# Minibinder variants against a Cucurbita S-protein homolog

Target, an S-protein homolog from Cucurbita: MIRNVAALLLVTVGLSLVEAQLEFESEKTNVQPISKYFIHLVNDLSIPDMTVHCKSVDNDLGIYHSLKLGDDYQFNFAYNFLKPTVYWCKVDKPNAYIFFQCFWPEKNSTWLRDRCRNGDVGTCTWKFKDGGIYLRNNAANTDELVHTWINM

Starting binder, 94 residues: SKEILRLIDKSEEVIEEILKKTDDPGIRISAEAAQFILLFVRKGKQPATVDELKEMLRILREMREAVAAGETDEAKIKRIQNKLMSIMTKIWNQ

Predicted starting complex, target first:
């Protein structure tokens, strides 16, 4: 756990986004850095025929066919500060699609981790609704529109 | 191969030009997705053929022209985005 002067010195040497984020979060809230994330991709469509294909550079999760309202496709990973993780997802519904990052490392922003924080872990819950793609803000207990569908 | 790397390099250059010139969220999302797919291809983590990369580059150039012209026709922009998404999906799914 990094919570002190050594963490600040690491920031000054051009550290990776992972290390800077861990130091910033620890100093800001005196709370453990998030080292494990759970990603939820929730089918909240009126016509619940949704196809999901997510990948990181090292991990292709394969195609998942989400077929009913409330289906909760999920995966998890340990956050490796030496090898920051981005997950891209291609999501198709009838007559629309989106290609977006469902997880990204943060350096100077806390936007994603503030919404995903769930105690000592991160839980990022993306909800796919007719009107767009929403991210659950766990602290505020609300769903926030983040992306709109690209209609075909 | 050398041809694949050349096509990736040219495509990345076009993407950077697009991203410098537009604040349109749909265009930016599409361009950033293409940029990330090209990273996967460069690292050998995503198969792509020369013909697929040529088609992607052609569409990216079309997008660059629309951005440079200040295109406001939403149907035309959507058509370019859909073509880009179609080739990206083909590559993404193998």
């Amino acid at each position: 756990m990094i919570r002190n002067v050594a963490a600040l010195l690491l920031v000054t040497v051009g550290l990776s986004l992972v290390e800077a984020q861990l130091e910033f979060e620890s100093e800001k809230t005196n709370v453990q850095p998030i080292s494990k994330y759970f990603i939820h991709l929730v089918n909240d469509l009126s016509i619940p025929d949704m196809t999901v294909h997510c990948k990181s550079v090292d991990n292709d999760l394969g195609i998942y066919h989400s077929l009913k309202l409330g289906d909760d496709y999920q995966f998890n990973f340990a956050y490796n500060f030496l090898k920051p993780t981005v997950y891209w997802c291609k999501v198709d519904k009838p007559n629309a699609y989106i290609f977006f990052q469902c997880f990204w490392p943060e350096k100077n922003s806390t936007w994603l981790r503030d919404r995903c924080r769930n105690g000592d872990v991160g839980t990022c819950t993306w909800k796919f609704k007719d009107g767009g793609i929403y991210l659950r803000n766990n602290a505020a207990n609300t769903d926030e529109l983040v992306h709109t569908w690209i209609n075909m | 191969s050398k041809e694949i790397l050349r096509l990736i390099d040219k495509s990345e250059e076009v993407i950077e030009e697009i991203l410098k010139k537009t604040d349109d969220p749909g265009i930016r999302i599409s361009a950033e997705a293409a940029q990330f797919i090209l990273l996967f291809v460069r690292k050998g983590k995503q198969p792509a053929t020369v013909d697929e990369l040529k088609e992607m580059l052609r569409i990216l150039r079309e997008m660059r022209e629309a951005v440079a012209a200040g295109e406001t026709d939403e149907a035309k922009i959507k058509r370019i985005q859909n073509k880009l998404m179609s080739i990206m999906t083909k590559i993404w799914n193998q």

The site consisted of target strands carrying H53, K55, W88, K90, Y97 and F99, together with neighbouring loops. Binder helix 2 placed A33 and I37 against target F99, F36 against target W88, and F40 along target residues 55–57. From binder helix 4, M85 and M88 also met F99, while W92 lay among target H53, K55, W88, K90 and F99.

All structures and changes in binding described here were computational predictions, unconfirmed by measurement.

## Trial 1: A33→S + I37→G

A33→S + I37→G, in helix 2, was inferior by the score to the starting design. Both original residues had rested on target F99, and the variant could not be placed reliably. Lost nonpolar contact or glycine's weakening of the helix could explain this, but neither edit was isolated.

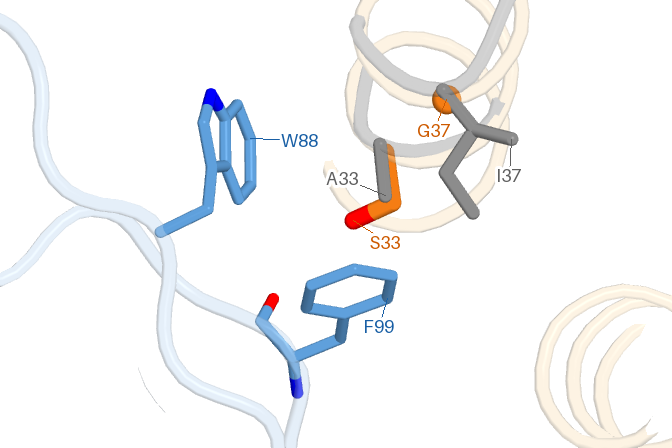
A33→S + I37→G overlaid on the earlier pose, with old side chains gray, new ones orange, and target W88 and F99 blue. The close-ups each come from a single predicted structure, whose polar contacts are dashed; only those that persist from model to model count as bonds in the text.

## Trial 2: Q81→I

Q81→I, in helix 4, scored level with the start and was not kept. Glutamine had only grazed target Y97, and isoleucine grazed Y97 and I150. Contacts gained elsewhere brought no evident benefit.

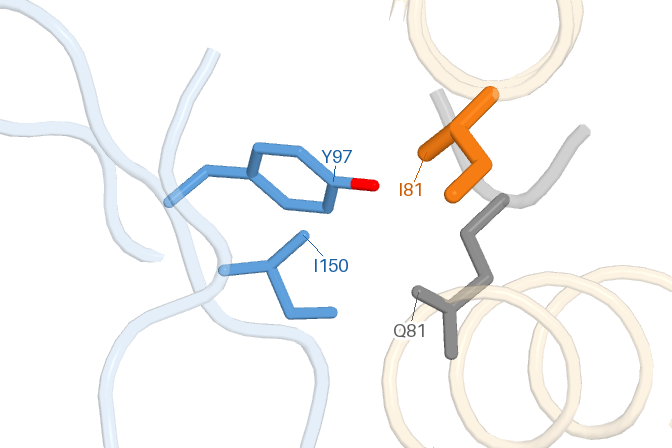
Q81→I beside target Y97 and I150.

## Trial 3: Q81→H

Q81→H left the score essentially unchanged, so the start remained the current lead. Histidine, like glutamine, hardly reached target Y97, suggesting that neither side chain contributed much at this edge.

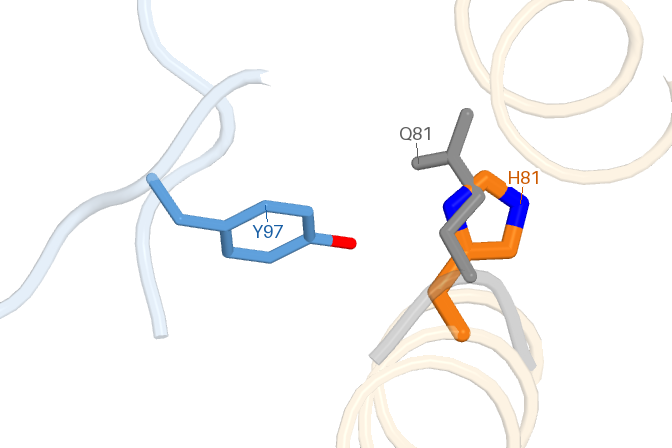
Q81→H beside target Y97.

## Trial 4: S30→L

S30→L, in helix 2, was far superior by the score and became the current lead. Serine had scarcely reached target loop residue I150, whereas leucine packed against it. Binder I29 also gained contacts with target F99, F100 and H147, although binder T89 lost its hydrogen bond to target K90. The larger nonpolar side chain probably helped seat this turn of the helix on a hydrophobic patch.

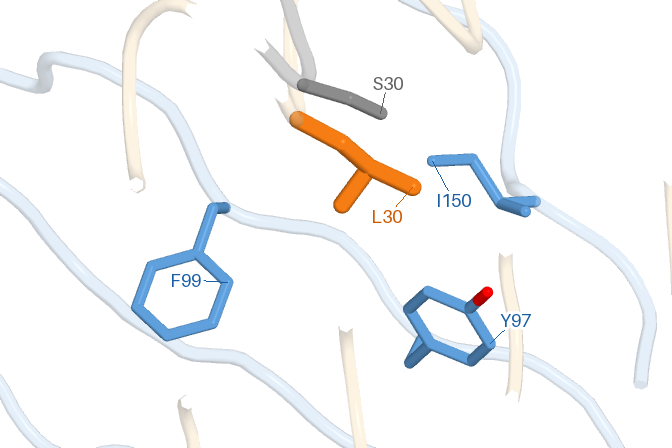
S30→L with target Y97, F99 and I150.

## Trial 5: I29→R

By the score, I29→R in helix 2 was far inferior to the current lead. Isoleucine had contacted target I98, F99, F100 and H147. Arginine kept I98 and H147 and hydrogen-bonded to the target T148 backbone, but lost both phenylalanines; binder hydrogen bonds to target Y97 also disappeared. The new polar contact apparently could not replace nonpolar packing.

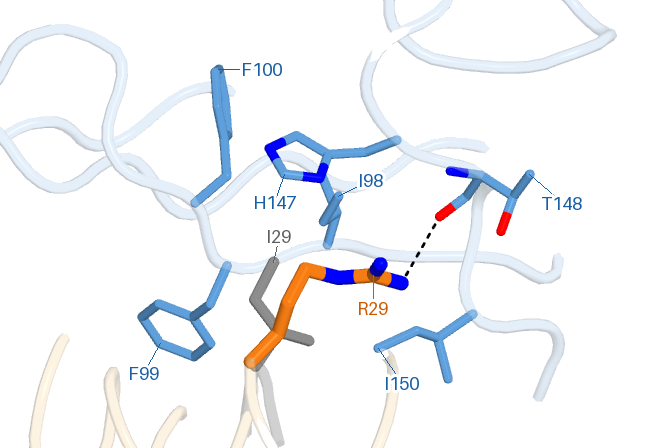
I29→R with target I98, F99, F100, H147 and T148.

## Trial 6: M85→I

M85→I, in helix 4, scored on a par with the current lead and was not retained. Both side chains lay against target K90, Y97 and F99. Elsewhere, helix 4 gained contacts while binder I29 and L30 lost some, possibly an even trade.

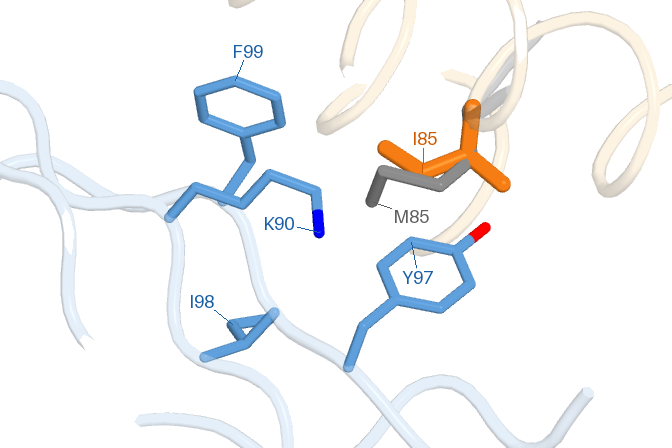
M85→I with target K90, Y97, I98 and F99.

## Trial 7: L30→I

L30→I proved inferior by the score. Leucine's packing against target I150 gave way to a glancing contact with target Y97, and binder I29 lost target F99 and F100. Because these isomers are similarly hydrophobic, shape probably mattered: isoleucine branches closer to the backbone.

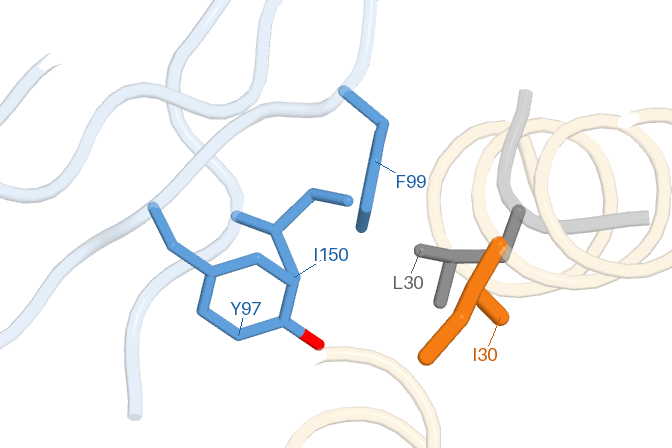
L30→I with target Y97, F99 and I150.

## Trial 8: K78→E

With K78→E in helix 4, the design was far inferior by the score. Lysine had lain against target N151 and M152 and hydrogen-bonded to the M152 backbone; glutamate only brushed them. Shorter and unable to donate that bond, it may also have been repelled by the target's terminal carboxylate.

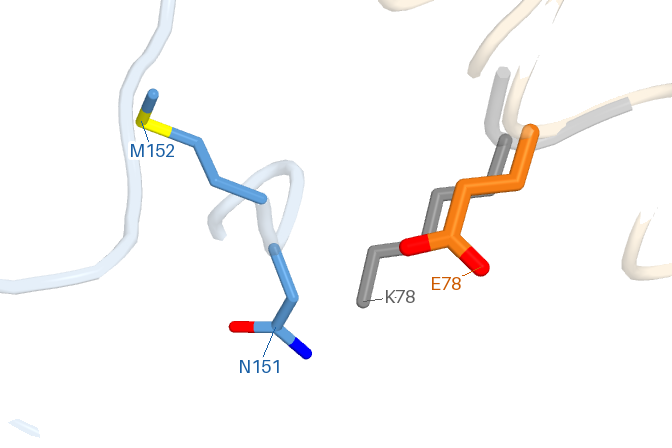
K78→E beside target N151 and M152.

## Trial 9: L30→R

L30→R was far inferior to the current lead by the score. Arginine gave up target I150 and only skimmed target V146 and H147. The binder shifted, and its I29 lost target I98, F99 and F100. A long, charged side chain seemed poorly suited to this nonpolar patch.

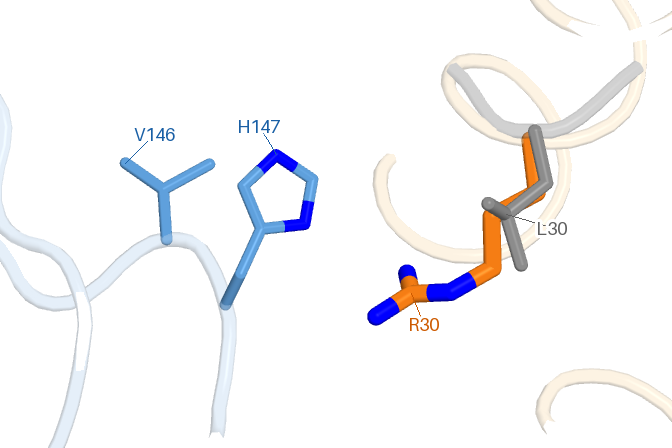
L30→R near target V146 and H147, with the old binder overlaid on the new pose.

## Trial 10: Q81→F

Q81→F came out far inferior by the score. In the current lead, the Q81 backbone hydrogen-bonded to target Y97. Phenylalanine lost that bond and made only marginal contact with target Y97 and I150, while binder I29 lost target I98 and F100. The bulky ring may have disturbed the neighbouring packing.

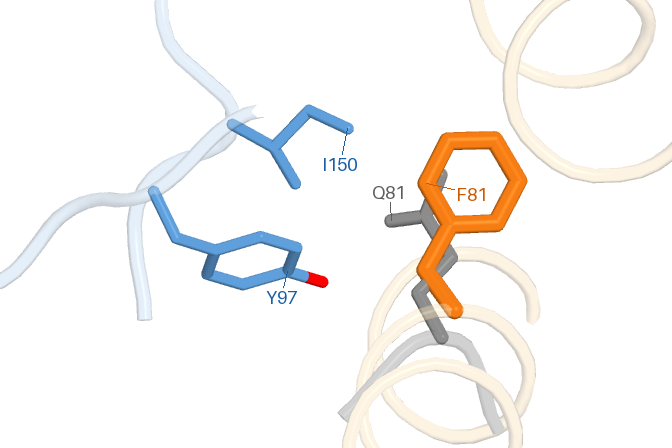
Q81→F beside target Y97 and I150.

## Trial 11: K78→G

By the score, K78→G was far inferior. Glycine made no stable contact where lysine had held target N151 and M152, and binder I29 again lost packing. Together with trial 8, this suggested that lysine itself contributed, although glycine may also have loosened the helix.

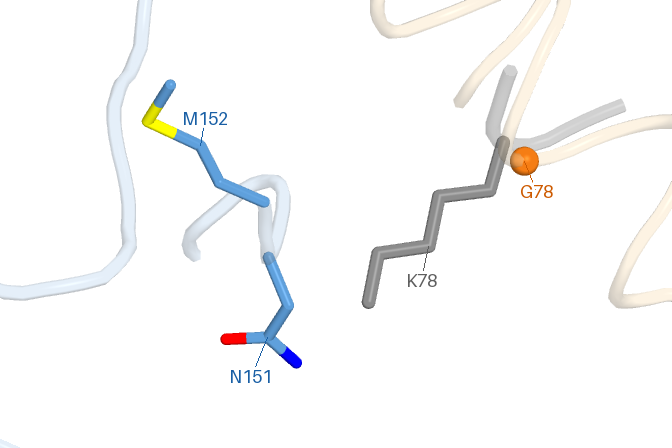
K78→G beside target N151 and M152.

## Trial 12: F40→R

F40→R, in helix 2, was far superior by the score and joined L30 in the current lead. Phenylalanine had rested against target S56 and V57. Arginine hydrogen-bonded to both backbones and lay along target K55 and V57, while binder I29 and F36 gained contacts. Satisfying the loop's backbone carbonyls probably outweighed both the nearby positive charge of K55 and polar contacts lost elsewhere.

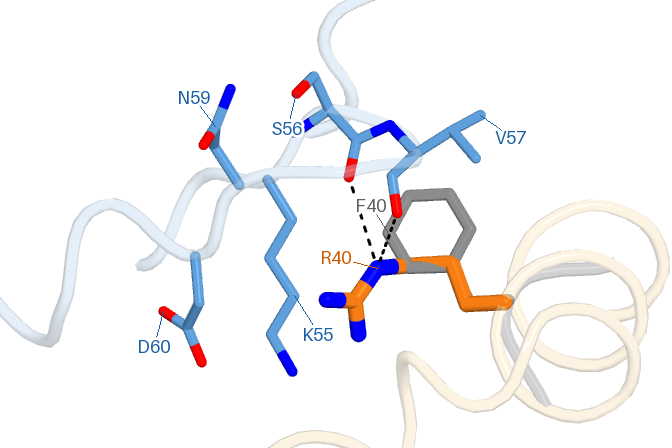
F40→R with target K55, S56, V57, N59 and D60.

## Trial 13: G26→I

G26→I, in helix 2, made no appreciable difference to the score, and the current lead stood. Isoleucine packed against target I150, which glycine had hardly reached, but binder K78 lost its packing with target N151, perhaps cancelling the gain.

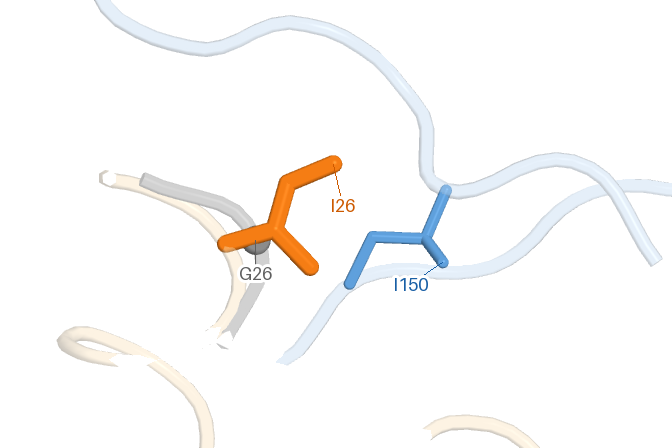
G26→I beside target I150.

## Trial 14: Q81→I

Q81→I, now alongside L30 and R40, tied with the current lead by the score and was dropped. A backbone hydrogen bond to target Y97 gave way to faint contact with target I150, and binder K78 lost target N151. The contacts did not explain why these losses were tolerated.

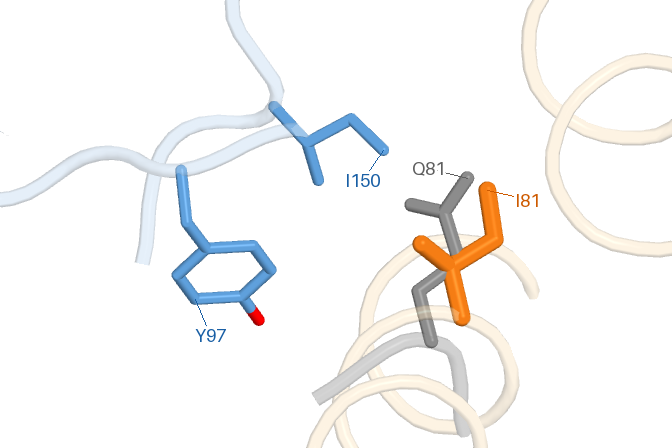
Q81→I with target Y97 and I150.

## Trial 15: F36→M + W92→S

The pair F36→M + W92→S, in helices 2 and 4, was far inferior by the score. F36 had covered target residues 55–57, V86 and W88, while W92 had combined broad strand packing with hydrogen bonds to target H53 and K55. No dependable pose emerged for the variant. Losing aromatic surface was a likely cause, though the edits' shares could not be separated.

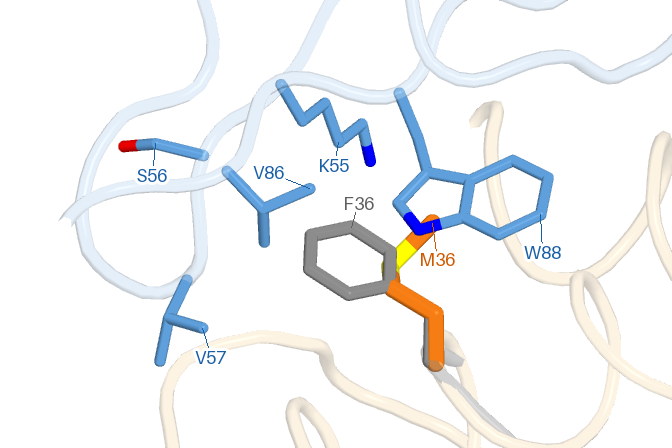
F36→M overlaid on the earlier pose, with target K55, S56, V57, V86 and W88.

## Trial 16: A33→Q

A33→Q yielded a design far inferior by the score. Glutamine still met target W88 and F99, but the binder moved: its I29 lost target F99 and F100, and its L30 lost target I150. A new salt bridge from binder K43 to target D58 did not compensate. The larger, polar residue probably fitted poorly against the rings.

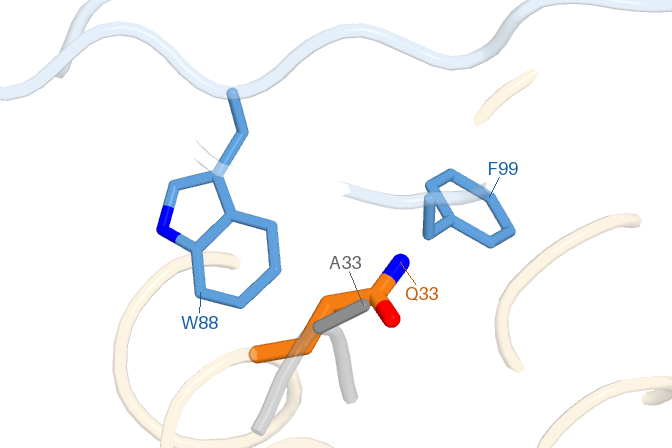
A33→Q with target W88 and F99.

## Trial 17: G26→I + M85→G

G26→I + M85→G was superior by the score, and both edits entered the current lead. I26 packed against target I150, while G85 gave up methionine's packing with target K90, Y97 and F99. Binder K43 gained a salt bridge to target D58, binder T89 a hydrogen bond to K90, and binder W92 contact with target C89. Since G26→I alone had been neutral, removing methionine may have let helix 4 settle differently, but M85→G was never tested alone.

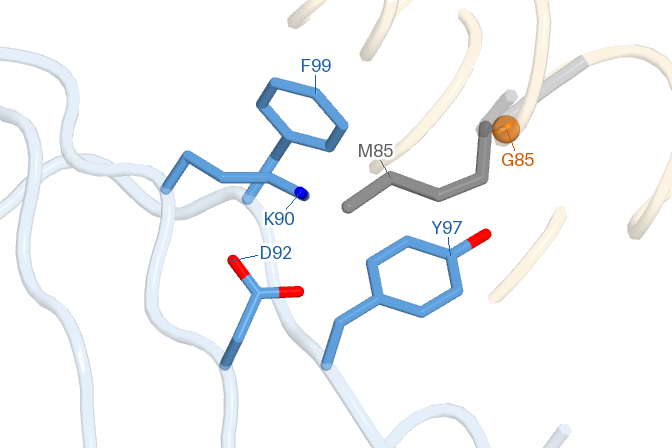
M85→G with target K90, D92, Y97 and F99.

## Trial 18: A33→L

A33→L was inferior by the score to the current lead. Leucine retained alanine's contacts with target W88 and F99, but binder I26 lost target I150, and binder I29 lost target I98 and F99. As with glutamine, extra bulk seemed to displace the surrounding helix.

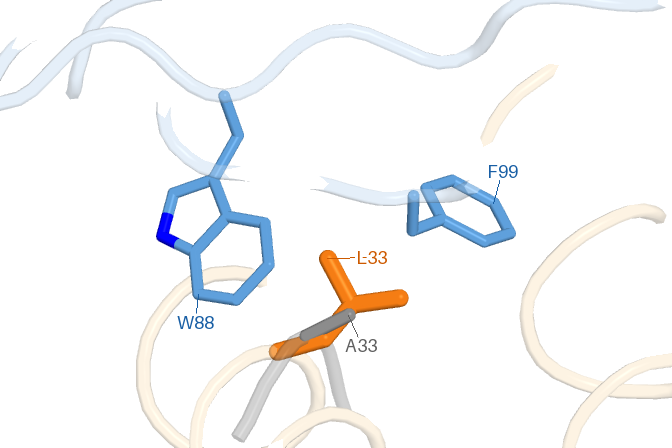
A33→L with target W88 and F99.

## The final design and what the target wants

The best design came from trial 17 and carried G26→I + S30→L + F40→R + M85→G. It was far superior to the start by the score, with a confidently predicted interface.

Final binder: SKEILRLIDKSEEVIEEILKKTDDPIIRILAEAAQFILLRVRKGKQPATVDELKEMLRILREMREAVAAGETDEAKIKRIQNKLGSIMTKIWNQ

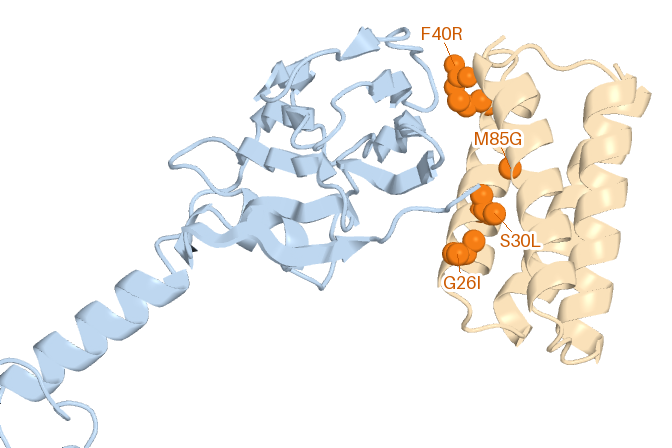
The final complex, with the target pale blue, the binder pale orange, and side chains differing from the start as orange spheres.

The predictions favored nonpolar binder residues at 29 and 30: isoleucine against target residues 98–100 and H147, and leucine against target I150. They favored small alanine at 33, facing target W88 and F99, and long hydrogen-bond donors reaching the target backbone, with binder R40 at S56 and V57 and binder K78 near the C-terminus. Aromatic F36 and W92 made the binder's broadest contacts along with I29, though the two were tested only together. Binder I26 and G85 were favored as a pair.

The predictions disfavored arginine at binder positions 29 or 30, isoleucine at 30, larger residues at 33, glutamate or glycine at 78, and phenylalanine at the otherwise tolerant 81, as well as A33→S + I37→G and the joint loss of F36 and W92.